The target was a DUF971 domain-containing protein from Pseudomonadota, possibly one domain of a longer chain, with the sequence: MMNVPHEIRLNAERNVLTLVYADAIYDLSAEYLRVYSPSAEVRGHGVGQEILQTGKRFVQITNLVGAGNYALKICFSDGHDSGLYDWHYLHNLAIKHDILWQDYLTRLNDAACSREFDDQAKKTVHGCGTCGKH

The starting binder was an antibody Fv, made up of heavy-chain and light-chain variable domains: VH: QVQLQQSGAELVRPGTSVKISCKASGYTFTSYFMGWVKQRPGHGLEWIGDIYPRSGKTNYNEKFKGKATLTADTSSSTAYMQLSSLTSEDSAVYFCATSVFAVRYWGQGTTLTVSS VL: DIQMTQSSSSFSVSLGDRTTITCKASEDIVGWLAWFQQKPGNAPRLLISGASTLQTGVPSRFSGSGSGKDYTLSITSLQTEDVATYYCQQVLFLPRTFGGGTKLEIK

The site centred on the target strand running from His6 to Leu10, together with the loop residue Arg14 and strand residues Val20, Ile25, Asp27, Leu64 and Val65. Light-chain Leu92 and Leu94 formed backbone hydrogen bonds with target Leu10, while light-chain Val30, Trp32 and Phe93 packed against the surrounding surface. Heavy-chain Tyr32 lay against target His6, and heavy-chain Phe33 and Tyr52 shared target Ile25. Salt bridges joined heavy-chain Asp50 and Lys57 to target Arg9 and Asp27, and light-chain Glu27 and Arg96 to target Arg14 and Glu7, respectively.

All structures and binding changes described here were predicted by computer rather than measured. Residues were numbered sequentially along each chain, not by an antibody scheme. Each variant was compared with the parent sequence, meaning the best design up to that point.

Light-chain R96F, in CDR-L3, produced a large increase in predicted affinity. Arg96 had formed a salt bridge with target Glu7, but had also placed its positive charge close to target Arg9. Phe96 packed against Arg9 instead, while light-chain Leu94 lost its own contact with that residue. Replacing a repelling charge with an aromatic ring, which can lie favorably along an arginine side chain, probably outweighed the lost salt bridge. This variant became the parent sequence.

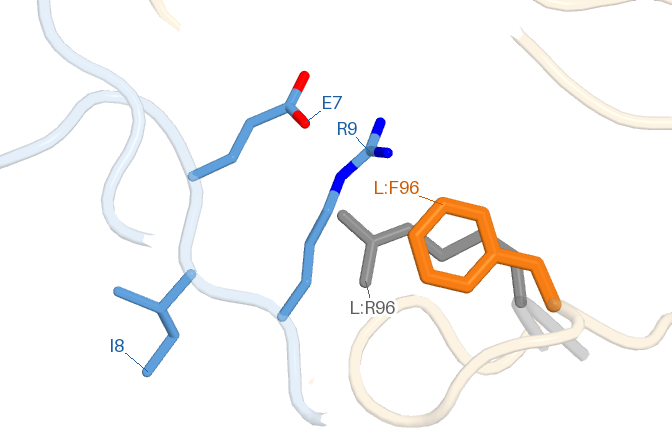
Light-chain R96F beside target Glu7, Ile8 and Arg9, with the old side chain in gray, the new one in orange and target residues in blue. Here and below, any dashes link polar atoms that lie close in one sampled model; the text follows the consensus of the predictions, so the two can differ.

Heavy-chain S31A combined with light-chain L92D/L94P was predicted to diminish binding sharply. No reliable pose emerged, so only the former contacts could be examined. Ser31 had grazed the target, whereas Leu92 had packed against target Ile8 and Leu64, and both leucines had made backbone hydrogen bonds with target Leu10. Aspartate would bring a charge to a hydrophobic patch, and proline lacks a backbone amide hydrogen. Either could have disrupted CDR-L3 pairing with the strand, but the mutations were not separated and none was kept.

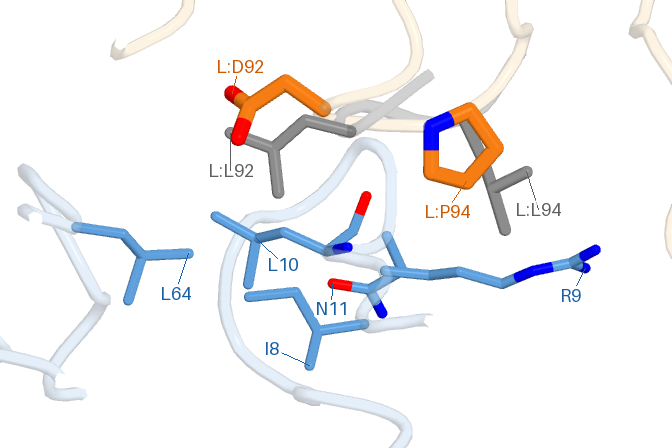
Light-chain L92D/L94P overlaid on the parent pose, with target Ile8, Arg9, Leu10, Asn11 and Leu64.

For heavy-chain F33E, in CDR-H1, the predicted effect was strongly negative. Phe33 had packed against target Arg9 and Ile25, and the variant could not be placed on the target with confidence. Although glutamate could in principle pair with Arg9, it offers little nonpolar surface to Ile25 and would add a second negative charge around an arginine already paired with heavy-chain Asp50. Phe33 was retained.

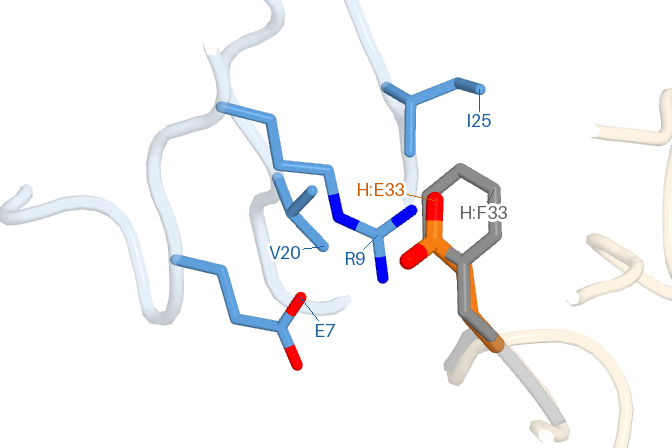
Heavy-chain F33E overlaid on the parent pose, with target Glu7, Arg9, Val20 and Ile25.

Heavy-chain K57F, in CDR-H2, gave a large predicted loss. Lys57 had formed a salt bridge with target Asp27, whereas Phe57 made no consistent contact with the target. The ring apparently found no packing to compensate for the missing charge pair, and the lysine stayed.

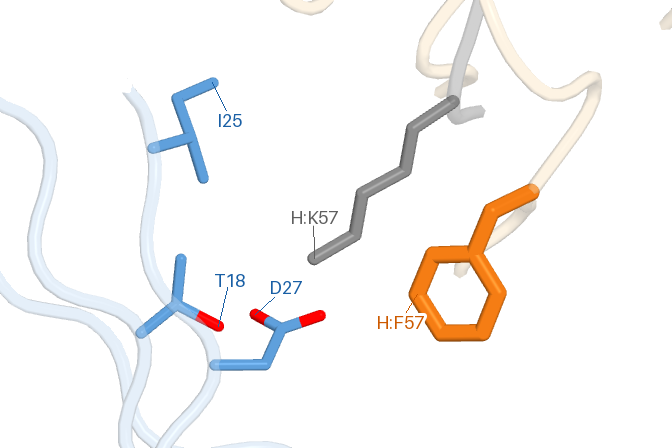
Heavy-chain K57F with target Thr18, Ile25 and Asp27.

With heavy-chain F33S, predicted affinity decreased steeply, and the binding pose was uncertain. Serine is small and polar, and would be unlikely to span target Arg9 and Ile25 as the phenyl ring had. Because serine is uncharged, the result suggested that lost packing was costly here even without the charge introduced by glutamate. The parent sequence was unchanged.

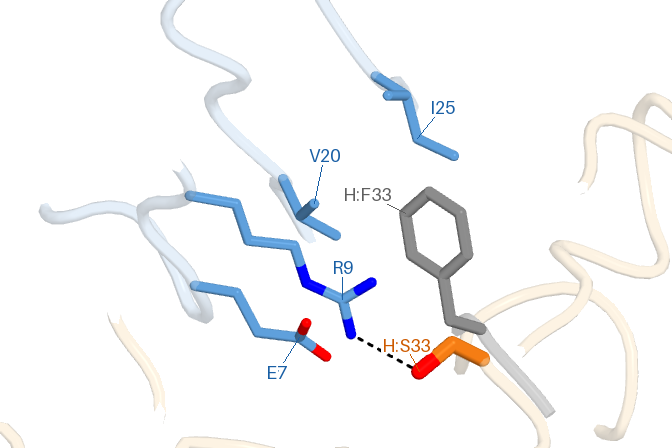
Heavy-chain F33S with target Glu7, Arg9, Val20 and Ile25.

Heavy-chain G in place of Phe33 (F33G) was predicted to diminish binding greatly, again leaving no dependable pose. Glycine removed the side chain that had rested on target Arg9 and Ile25, and may also have loosened CDR-H1. Taken together, the glutamate, serine and glycine variants pointed to a need for a large, probably aromatic, residue at this position. The mutation was discarded.

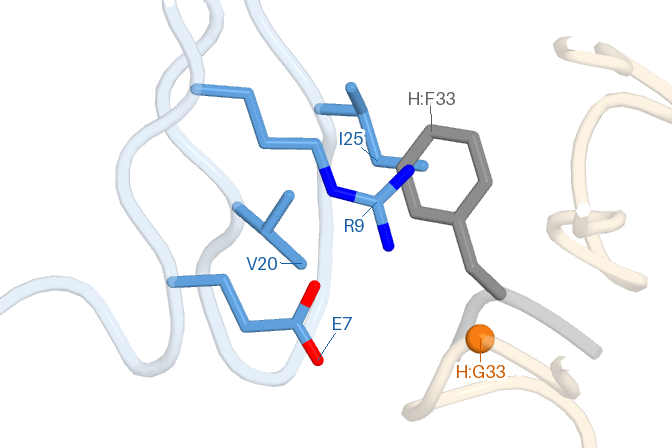
Heavy-chain F33G with target Glu7, Arg9, Val20 and Ile25.

Heavy-chain S31H, also in CDR-H1, was predicted to boost binding. Ser31 had made only glancing contact with target Ala22 and Asp23, while His31 packed against Asp23, a loop residue. The larger imidazole probably closed a gap at the edge of the interface, and its polar character would suit an acidic neighbor, although no salt bridge was identified. S31H joined light-chain R96F in the parent sequence.

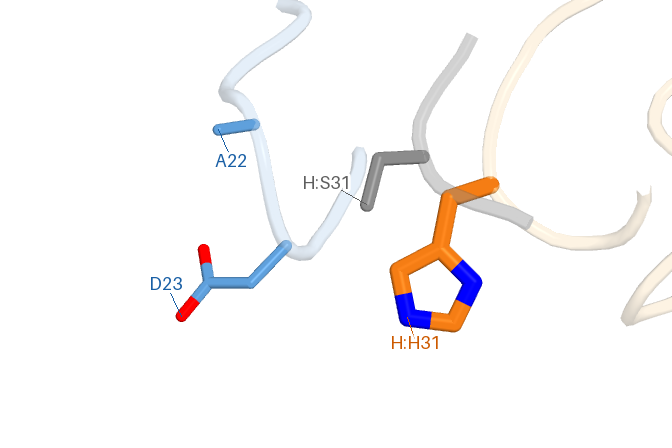
Heavy-chain S31H with target Ala22 and Asp23.

Heavy-chain H31D together with light-chain V30I/L94K led to a large decrease in predicted affinity. The complex was too uncertain for new contacts to be assigned. In the parent sequence, His31 had packed against target Asp23, Val30 against target Leu64 and Val65, and Leu94 against target Asn11 while hydrogen bonding to Leu10. Asp31 might have been repelled by Asp23, Lys94 might have brought a positive charge near target Arg9, and Ile30 might have crowded its pocket. No single cause could be established, and all three mutations were dropped.

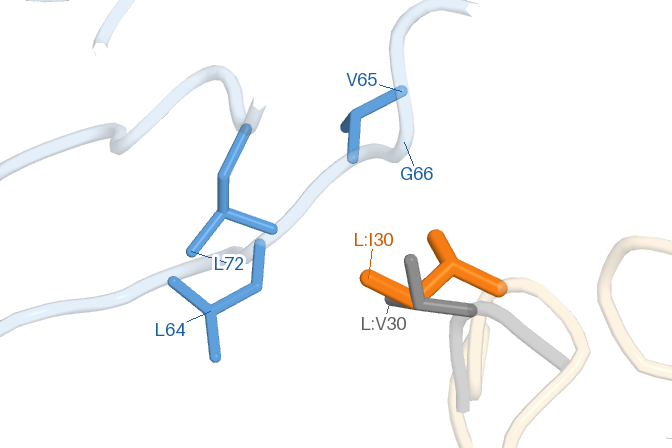
Light-chain V30I overlaid on the parent pose, with target Leu64, Val65, Gly66 and Leu72.

Heavy-chain F101Y, in CDR-H3, left predicted affinity essentially unchanged. Phe101 had lightly brushed target His6 and Ala22, and Tyr101 packed more fully against His6. The closer contact brought no evident benefit, suggesting that this position contributed little to the interface. The parent sequence kept Phe101.

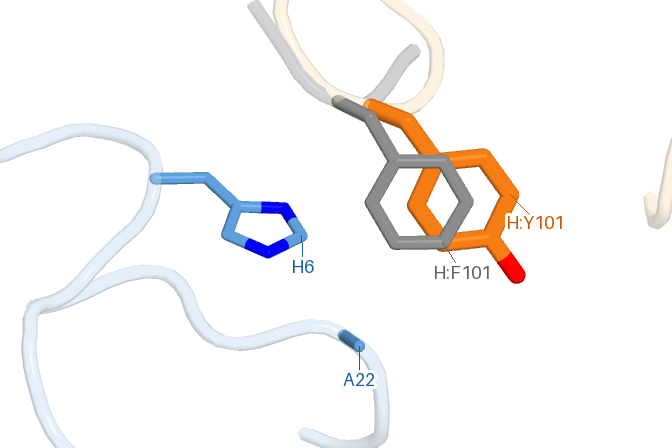
Heavy-chain F101Y with target His6 and Ala22.

The predicted effect of heavy-chain D50V, in CDR-H2, was strongly negative. Asp50 had supplied the salt bridge to target Arg9, and with valine no credible pose was obtained. A short hydrophobic side chain cannot offset the arginine's charge, which was probably partly enclosed by heavy-chain Phe33 and light-chain Phe96. Asp50 was therefore retained.

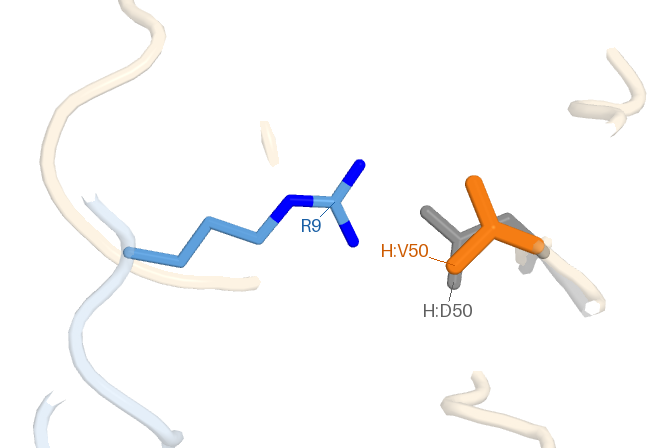
Heavy-chain D50V overlaid on the parent pose, with target Arg9.

Light-chain F96I decreased predicted affinity. Where Phe96 had packed against target Arg9, Ile96 made only marginal contact, and light-chain Leu94 regained its packing on Arg9 without making up the difference. Both residues at position 96 are uncharged and hydrophobic, so the broad, flat ring itself appeared to matter, beyond removal of the original positive charge. The mutation was not adopted.

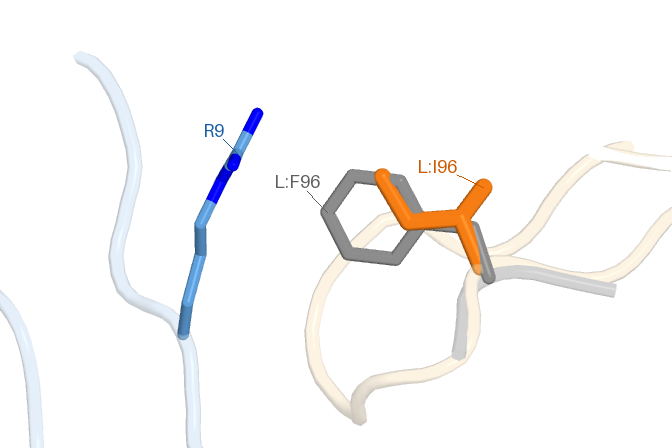
Light-chain F96I with target Arg9.

A large predicted loss followed light-chain L94F, in CDR-L3. Like Leu94, Phe94 formed a backbone hydrogen bond with target Leu10 and packed against target Asn11, so the contacts did not explain the result. The bulkier ring may have strained the fit of the loop, but this remained conjecture. Leu94 stayed in place.

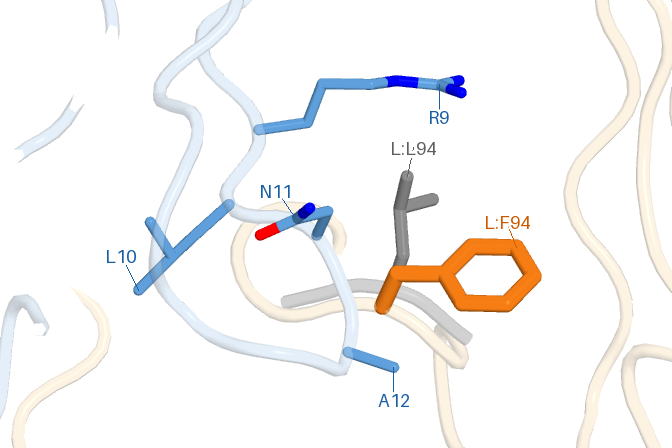
Light-chain L94F with target Arg9, Leu10, Asn11 and Ala12.

Light-chain F96N was predicted to diminish binding substantially. Asn96 scarcely reached target Arg9, and a new contact between light-chain Phe93 and target Leu64 did not compensate. The predicted loss exceeded that for isoleucine, consistent with a position served best by an aromatic ring, less well by an aliphatic group and poorly by a small polar one. Phe96 was kept.

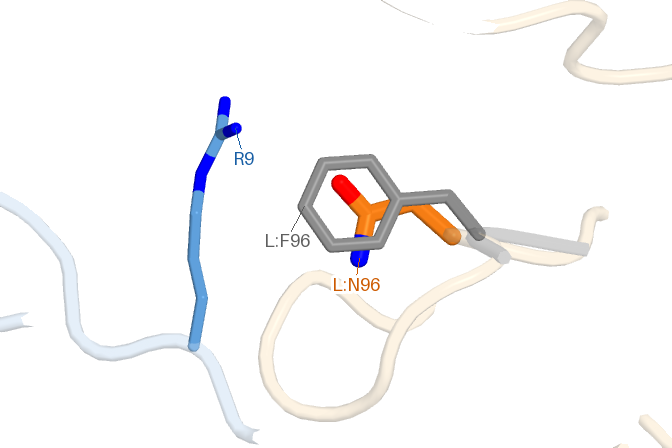
Light-chain F96N with target Arg9.

Heavy-chain Y32H/F33Y/F101L increased predicted affinity. Tyr32, which in the parent sequence only grazed target Ala22, gave way to a histidine with no consistent target contact. Tyr33 preserved the packing of Phe33 against target Arg9 and Ile25, and Leu101 kept a faint contact with target His6 but none with Ala22. No added contact explained the predicted gain, and it could not be assigned to any one mutation. It was nevertheless consistent with position 33 needing an aromatic ring and positions 32 and 101 being peripheral. All three mutations were carried forward.

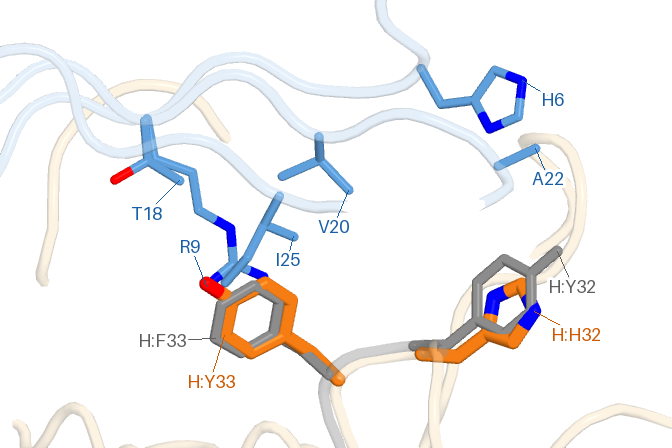
Heavy-chain Y32H/F33Y with target His6, Arg9, Thr18, Val20, Ala22 and Ile25.

The best design overall carried heavy-chain S31H/Y32H/F33Y/F101L and light-chain R96F. It had a confidently modelled interface and a large predicted gain over the starting antibody, and its sequence was: VH: QVQLQQSGAELVRPGTSVKISCKASGYTFTHHYMGWVKQRPGHGLEWIGDIYPRSGKTNYNEKFKGKATLTADTSSSTAYMQLSSLTSEDSAVYFCATSVLAVRYWGQGTTLTVSS VL: DIQMTQSSSSFSVSLGDRTTITCKASEDIVGWLAWFQQKPGNAPRLLISGASTLQTGVPSRFSGSGSGKDYTLSITSLQTEDVATYYCQQVLFLPFTFGGGTKLEIK

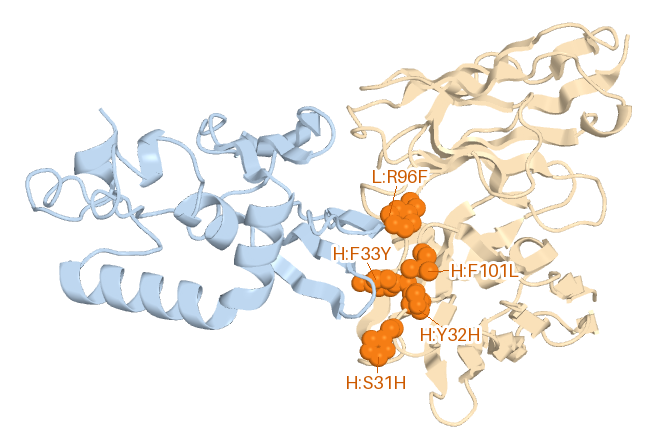
The whole final complex, with the target in pale blue, the binder in pale orange and side chains that differ from the start as orange spheres.

The predictions favored a binder organized around target Arg9, with an acidic partner at heavy-chain position 50 and aromatic rings at heavy-chain position 33 (phenylalanine or tyrosine, also covering target Ile25) and light-chain position 96 (phenylalanine). They also favored lysine at heavy-chain position 57 opposite target Asp27, and histidine at heavy-chain position 31 against target Asp23. Light-chain Leu92 and Leu94 maintained backbone pairing with target Leu10. Light-chain Glu27, Val30, Trp32 and Phe93 and heavy-chain Tyr52 completed the modelled interface, though none was varied alone, while heavy-chain positions 32 and 101 appeared more tolerant. The predictions disfavored a positive charge at light-chain position 96, non-aromatic replacements for either ring beside Arg9, hydrophobic residues in place of heavy-chain Asp50 or Lys57, and phenylalanine at light-chain position 94.